The target is a DUF771 domain-containing protein from Staphylococcus, possibly a single domain of it. Its binding site combined a lysine-rich helical surface with a loop of polar, charged and aromatic residues. The binder was a 120-residue nanobody, numbered sequentially rather than by an antibody scheme. Every structure and binding verdict here came from computation, with nothing measured experimentally.

Target sequence: MTTKTWWSMEDLMNESNESRKWIKDNLIKNEEVWKEIESFSYLPKHNNDEYRFVGTKMRAFLENNFKRLKEG

Starting nanobody: QVQLQESGGGLVQAGGSLRLSCAASGSDSFLDIMGWYRQAPGKQRELVAHSVGPGYTEYADSVKGRFTISRDNAKNTVYLQMNSLKPEDTAVYYCNAKDHGSGGTVYNYWGQGTQVTVSS

Folding the sequences together gives this model.
């Protein structure tokens, strides 16, 4: 379990045990899910930018929505 | 290998409109940033517009209010609606996409370009 406050995409991949593709398809591309997480998510806007997520909120979201996210 | 294919360029009279499309193939998910650059003869390539994921867009000052970028992530396609075209908009328009990978790597892809010519 990471202790970081702000997670990178790699942190989110490691904490969820999911691929970059899965995260992009299921958390960002899916509008219904994105509406729920966008307030604690940051998408890269420039070349030197990176993904960031508020770790405690993202962990809680993943824990509370496990079946919904895995079953679709 | 990601490939970008532009379409929709051509010749148009000043005041007219064109819509450019750029389809990405070879990627297994949406690309983080997609957009358009242009290059007129003898000038440097310049940003026209880019779109970042859901909801964020940025435009060059010279095209604000006239051009609109939009994106269809299901088709992995970006569009540029160009209205109120001026002769100074004449250029080759290039699709560009960027994707962020592990270790801070940024992958950068370019299309072959499509000519837009605006006659007076």

The first variant changed histidine 50 to arginine in CDR2 and glycine 104 to arginine in CDR3. The histidine had grazed the target's Lys45 and His46, and the glycine its Glu50. The pair was predicted to be neutral, so the starting design remained the running best. Binder Arg50 hydrogen-bonded to His46 and the Lys45 backbone, and Arg104 formed a salt bridge with Glu50. The cost of ordering and desolvating two long side chains may have cancelled these gains.

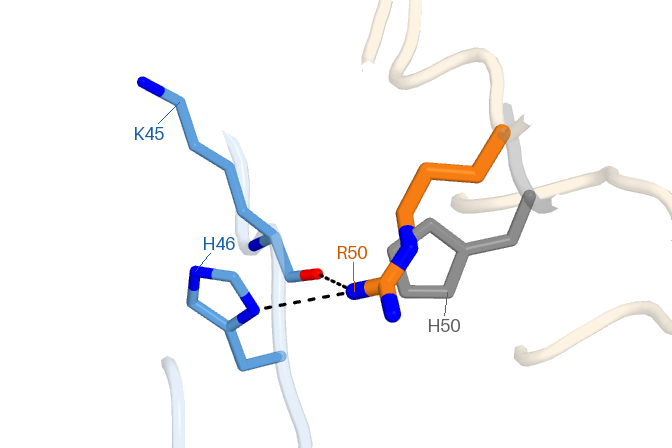
Histidine 50 to arginine beside the target's Lys45 and His46, with the old side chain gray, the new one orange and target residues blue. Throughout, dashed lines are the polar contacts of just the one model drawn; the discussion ignores those that don't recur across predictions.

Serine 29 to glutamine in CDR1 came with proline 54 to isoleucine in CDR2. The serine had hydrogen-bonded to the target's Asp25, and the proline had rested on its Ile28 and Trp34. Predicted affinity decreased. The glutamine lay against Lys24 without that bond, the isoleucine kept only Trp34, and binder Asp28 left target Lys21. Proline's compact, rigid ring may have fitted the hydrophobic patch better, though either edit could have been responsible.

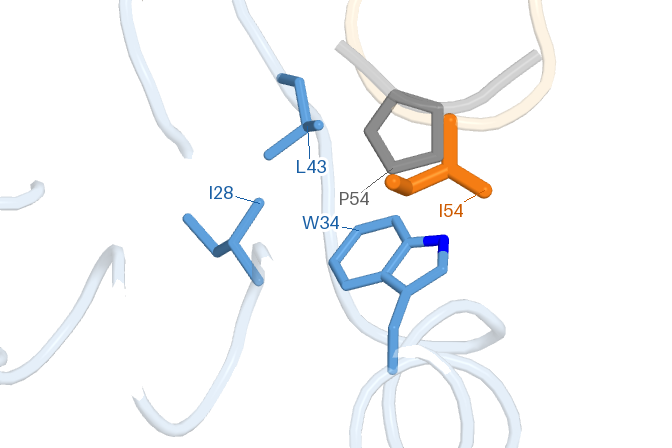
Proline 54 to isoleucine, with the target's Ile28, Trp34 and Leu43.

Next came glycine 53 to leucine in CDR2 and histidine 100 to asparagine in CDR3. The glycine had brushed the target's Leu43, while the histidine had packed on its Pro44 and hydrogen-bonded to the Asp49 backbone. This variant scored below the running best. It could not be placed reliably on the target, so contacts offered no explanation.

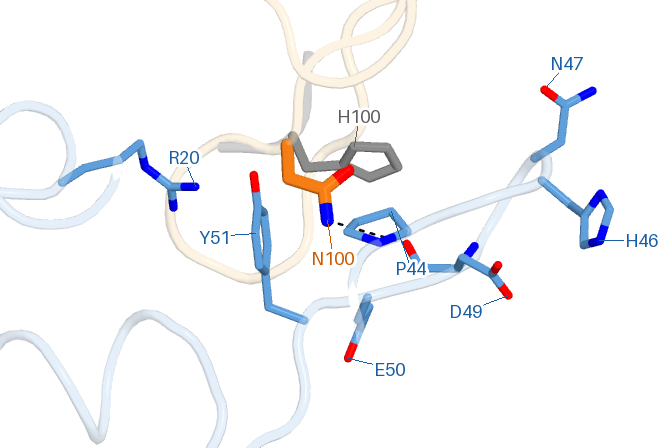
Histidine 100 to asparagine, with target residues including Pro44, Asp49 and Tyr51.

Phenylalanine 30 to threonine in CDR1 was paired with glycine 104 to leucine. The ring had covered the target's Lys24, Ile28 and Lys29, with a backbone hydrogen bond to Lys24; the glycine had lain near Glu50. The variant was predicted to bind worse. Threonine kept the backbone bond but packed only on Lys29, leucine leaned on Glu50, and binder Ser29 shifted from Asp25 to Lys21. Lost hydrophobic coverage was a plausible cause.

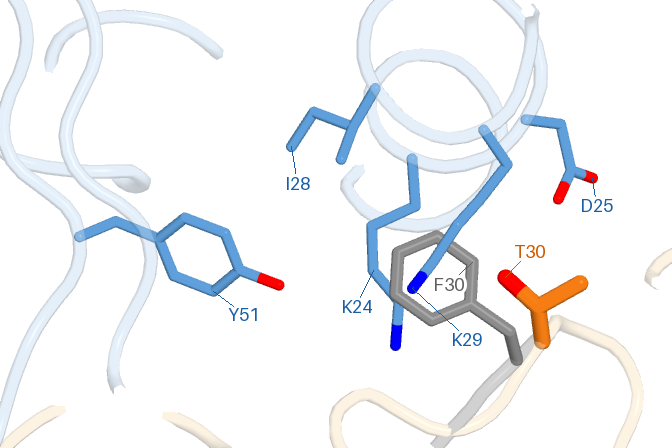
Phenylalanine 30 to threonine, with target residues including Lys24, Ile28 and Lys29.

Another variant changed glycine 55 to threonine in CDR2 and histidine 100 to tyrosine. The glycine had no steady contact, and the histidine had engaged the target's Pro44 and Asp49. Predicted affinity increased, and both edits entered the running best. Threonine packed on the target's Glu31 and Trp34 and hydrogen-bonded to the latter. Tyrosine lay on Pro44 and His46, bonding to the His46 backbone. Binder Ser29 moved to Lys21, while Phe30 gained a backbone bond to Asp25. Filling an unused spot probably helped, although the edits were not separated here.

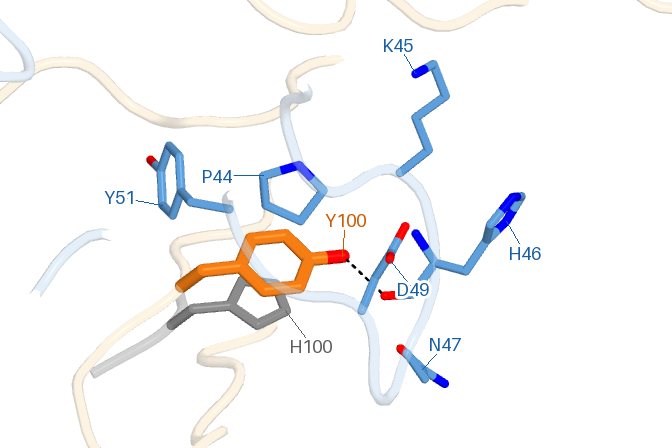
Histidine 100 to tyrosine, with target residues including Pro44, His46 and Asp49.

Serine 29 to aspartate, made alone, replaced a residue now resting on the target's Lys21. It scored level with the running best and was not kept. A salt bridge to Lys21 appeared, but binder Asp28 and Phe30 lost their backbone bonds to Lys21 and Asp25, respectively, in what looked like an even trade.

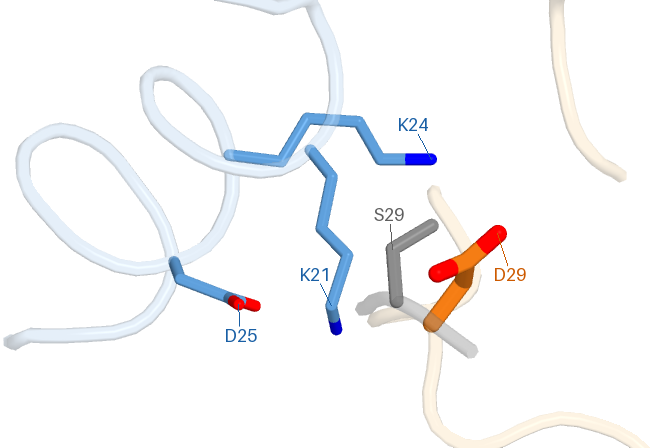
Serine 29 to aspartate, with the target's Lys21, Lys24 and Asp25.

Within CDR1, phenylalanine 30 to glycine accompanied aspartate 32 to glutamate. The ring had spanned the target's Lys24, Ile28 and Lys29, and the aspartate had made a salt bridge with Lys24 and a hydrogen bond to Tyr51. Predicted affinity decreased sharply. Glutamate preserved both interactions, whereas glycine hardly reached Lys24 and lost both backbone bonds. Removing the ring was therefore the likelier cause.

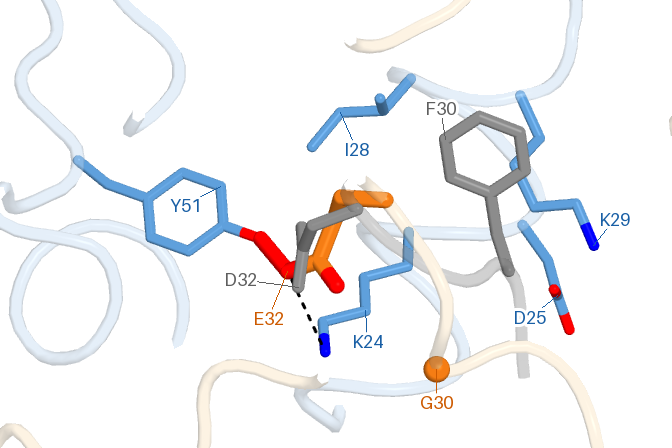
Phenylalanine 30 to glycine and aspartate 32 to glutamate, with target residues including Lys24, Ile28 and Tyr51.

Phenylalanine 30 to aspartate altered that same helix-covering residue on its own. The edit was predicted to be deleterious. Aspartate formed a salt bridge with the target's Lys29, but gave up Ile28 and the backbone bonds and sat near the like-charged Asp25. Binder Asp28 and Ser29 also lost contacts with Lys21. Despite the surrounding lysines, this spot appeared to favor nonpolar packing over negative charge.

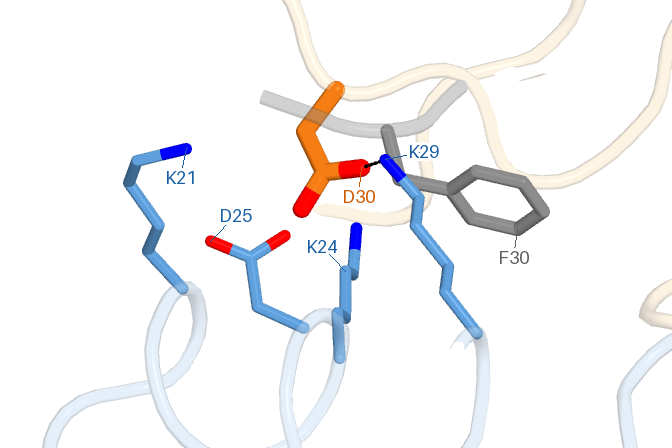
Phenylalanine 30 to aspartate, with the old binder laid onto the new pose and the target's Lys21, Lys24, Asp25 and Lys29 drawn.

Aspartate 28 to asparagine in CDR1 was combined with serine 102 to glycine in CDR3. The aspartate had packed on the target's Lys21 and bonded to it through the backbone; the serine had skimmed Glu10 and Arg20. Predicted affinity was essentially unchanged, and neither edit was kept. Asparagine retained the backbone bond and glycine stayed peripheral, suggesting that neither original side chain contributed much.

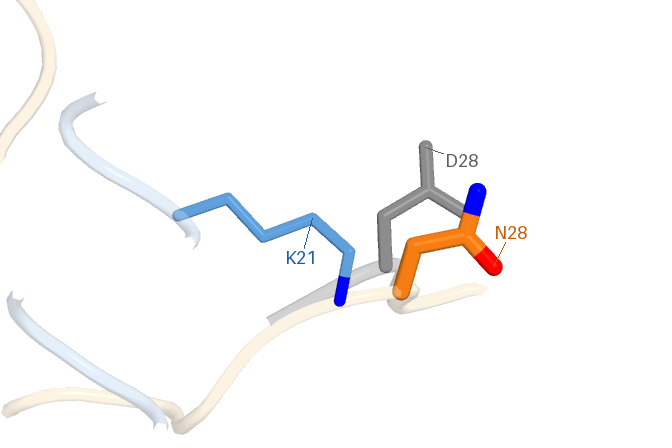
Aspartate 28 to asparagine, beside the target's Lys21.

In CDR3, serine 102 to arginine came with valine 106 to glutamine. The old residues had only brushed the target, serine at Glu10 and Arg20 and valine at Asn47. The variant scored above the running best and replaced it. Both new side chains remained marginal, with glutamine also approaching His46. Binder Asp32 gained packing on target Tyr51, while Tyr56 left Lys45. These contacts did not explain the gain.

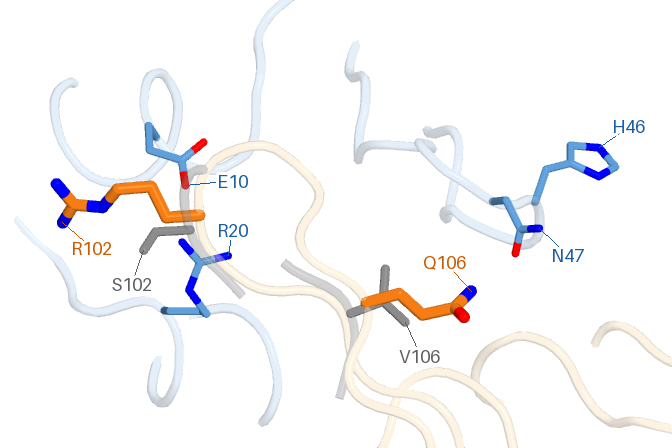
Serine 102 to arginine and valine 106 to glutamine, with the target's Glu10, Arg20, His46 and Asn47.

Aspartate 28 to glutamate and isoleucine 33 to methionine, both in CDR1, replaced residues lying on the target's Lys21 and Lys45, respectively. The pair was predicted to bind worse. Glutamate kept only the backbone bond to Lys21, methionine still met Lys45, and binder Asp32 lost packing on Tyr51, although CDR2 gained contacts. The greater flexibility of both side chains may have carried a cost.

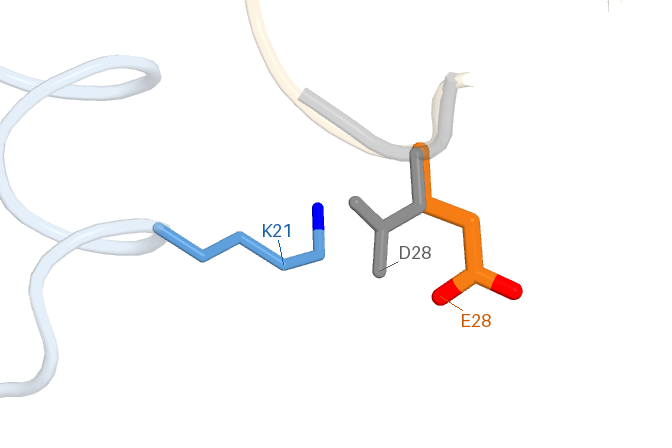
Aspartate 28 to glutamate, beside the target's Lys21.

Tyrosine 100 to isoleucine was tried with glycine 104 to lysine. The tyrosine had packed on the target's Pro44, Lys45 and Asp49 and bonded to the backbone at Lys45 and His46; the glycine had grazed Asp49 and Glu50. Predicted affinity decreased. Isoleucine touched Pro44 and Tyr51 and made a backbone bond to Lys24, while binder Phe30 lost its own. Lysine lay on Asn48 and Glu50 without a salt bridge. A branched aliphatic side chain may have fitted this loop less well than a flat ring.

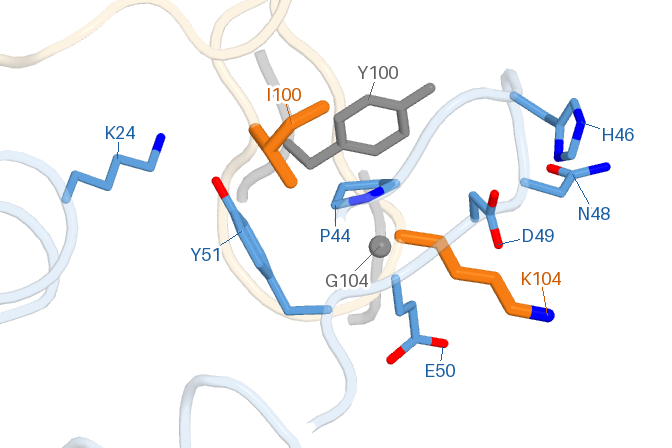
Tyrosine 100 to isoleucine and glycine 104 to lysine, with target residues including Pro44, Asn48, Glu50 and Tyr51.

Threonine 55 to serine and tyrosine 100 to arginine altered the residues sitting on the target's Glu31 and along its Pro44 loop. This variant scored far below the running best. Serine hydrogen-bonded to Trp34 but did not pack on Glu31. Arginine kept Pro44, bonded to the Asp49 backbone and formed a salt bridge with Glu50, yet lost the bonds to Lys45 and His46. The new charge pair apparently could not offset poorer packing at the two positions.

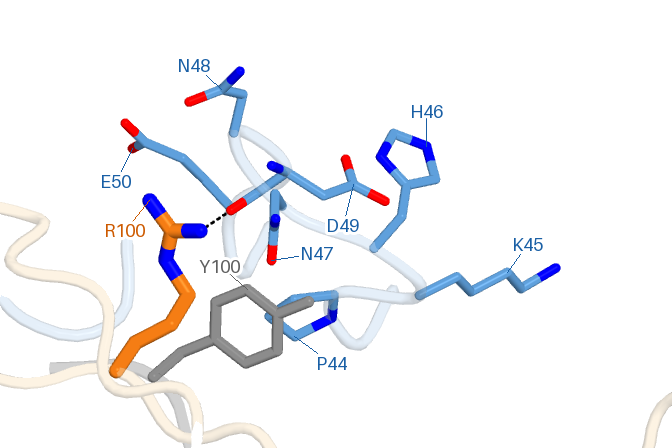
Tyrosine 100 to arginine, with target residues including Pro44, His46, Asp49 and Glu50.

Aspartate 28 to glutamate returned, now with phenylalanine 30 to tryptophan. The aspartate had engaged the target's Lys21, and the phenylalanine its Lys24, Asp25, Ile28 and Lys29. The combination was predicted to be deleterious. Tryptophan reached all four residues and hydrogen-bonded to Lys24 and Asp25, but glutamate nearly left Lys21 and binder Thr55 lost Glu31. The larger ring may have shifted the binder, though glutamate 28, present in both this and an earlier decrease, was equally suspect.

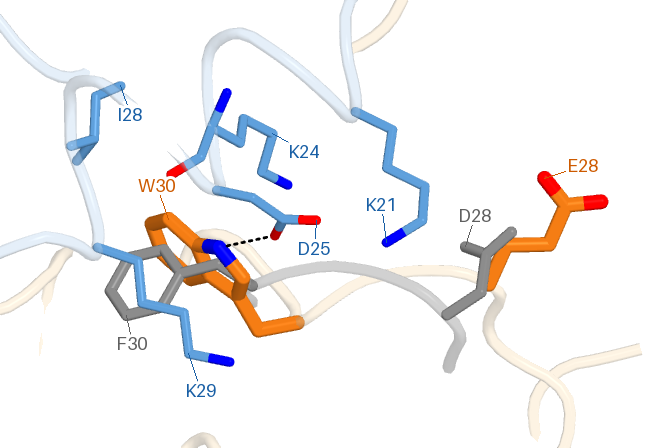
Phenylalanine 30 to tryptophan and aspartate 28 to glutamate, with target residues including Lys21, Lys24 and Ile28.

Isoleucine 33 to tyrosine was a single edit at a residue packed on the target's Lys45. It was predicted to be beneficial and was carried forward. Tyrosine kept that contact, while binder His50, Val52 and Pro54 gained packing on Lys45, Leu43 and Glu31, respectively. An aromatic face suits lysine's long carbon chain and positive charge, and it may also have seated CDR2 more closely.

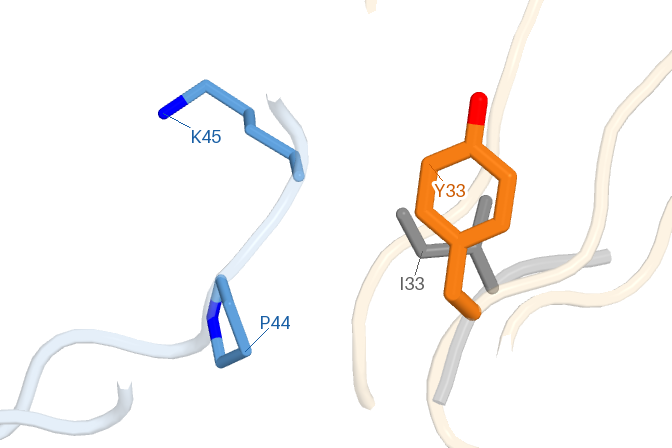
Isoleucine 33 to tyrosine, with the target's Pro44 and Lys45.

Phenylalanine 30 to tyrosine was joined by glycine 104 to aspartate. The ring had covered the target's Lys24, Ile28 and Lys29, and the glycine had just reached Glu50. The variant was predicted to bind better and became the running best. Tyrosine reproduced phenylalanine's contacts, and aspartate remained marginal. Binder Tyr100 gained packing on target Tyr51, while His50 left Lys45. With so little changed, neither edit could be credited.

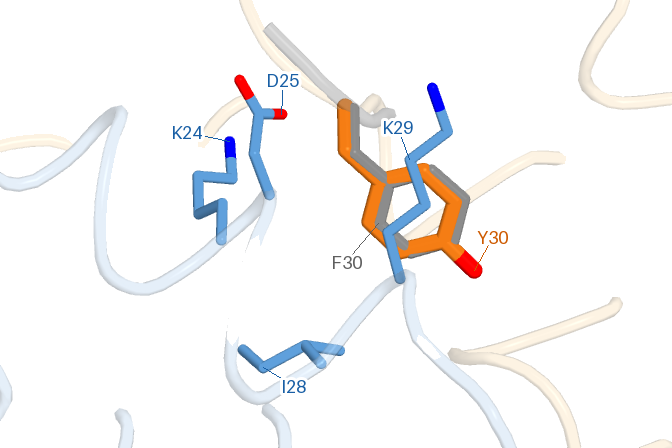
Phenylalanine 30 to tyrosine, with the target's Lys24, Asp25, Ile28 and Lys29.

Tyrosine 33 to aspartate and tyrosine 56 to aspartate replaced two rings, in CDR1 and CDR2, that both lay on the target's Lys45. Predicted affinity decreased greatly. No dependable binding geometry emerged, so any reason was tentative, but two short acids were probably poor substitutes for aromatic surfaces around that lysine.

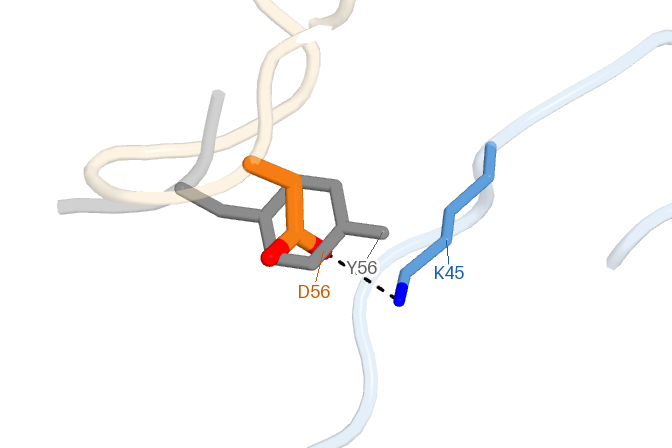
Tyrosine 56 to aspartate, beside the target's Lys45.

Tyrosine 100 to histidine restored the original residue. The tyrosine had packed on the target's Pro44, Asp49 and Tyr51 and hydrogen-bonded to Arg20 and His46. The reversal was predicted to be neutral, and tyrosine stayed. Histidine kept Pro44 and Tyr51, while binder Gly101 and Gln106 took over the bonds to Arg20 and His46, though some outlying contacts disappeared. Either ring seemed adequate, hinting that Thr55 had driven the earlier paired gain, albeit in a different background.

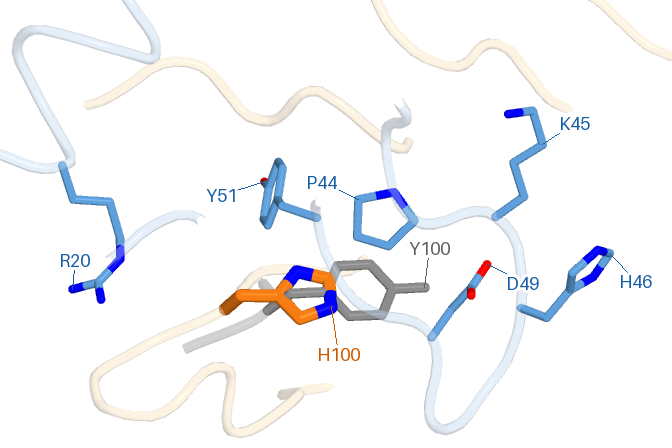
Tyrosine 100 to histidine, with target residues including Arg20, Pro44, His46 and Tyr51.

The overall best design carried Tyr30, Tyr33, Thr55, Tyr100, Arg102, Asp104 and Gln106. It was predicted to bind far better than the starting nanobody, with a confidently modelled interface.

Final nanobody: QVQLQESGGGLVQAGGSLRLSCAASGSDSYLDYMGWYRQAPGKQRELVAHSVGPTYTEYADSVKGRFTISRDNAKNTVYLQMNSLKPEDTAVYYCNAKDYGRGDTQYNYWGQGTQVTVSS

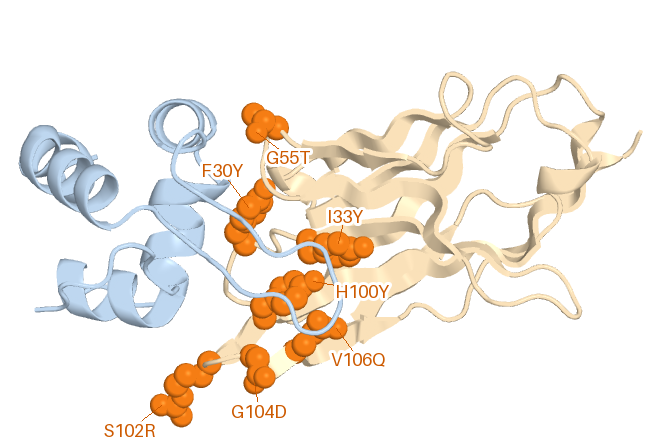
The whole final complex, with the target pale blue, the binder pale orange and side chains that differ from the start as orange spheres.

Overall, the predictions favored aromatic rings at three places: tyrosine or phenylalanine at binder position 30 over the target's Lys24, Ile28 and Lys29; tyrosine at 33, alongside Tyr56, against Lys45; and tyrosine or histidine at 100 on Pro44 and Tyr51. They also favored compact Pro54 and Thr55 around the target's Trp34, with threonine finally hydrogen-bonding to Trp34 and Glu38. Binder Asp32 and Asp99 held salt bridges to Lys24 at both start and finish, though their charges were never removed. Arg102 and Gln106 eventually reached the target's Glu10 and Asn47, but their individual worth, like that of Asp104, remained unknown.

The predictions disfavored trading those rings for small, aliphatic or charged side chains. They also cautioned against glutamate at binder position 28, tryptophan at 30 and leucine at 53, each seen only in paired edits. No variant that added a salt bridge increased predicted affinity, so even on this highly charged target they favored close packing over extra charge pairs.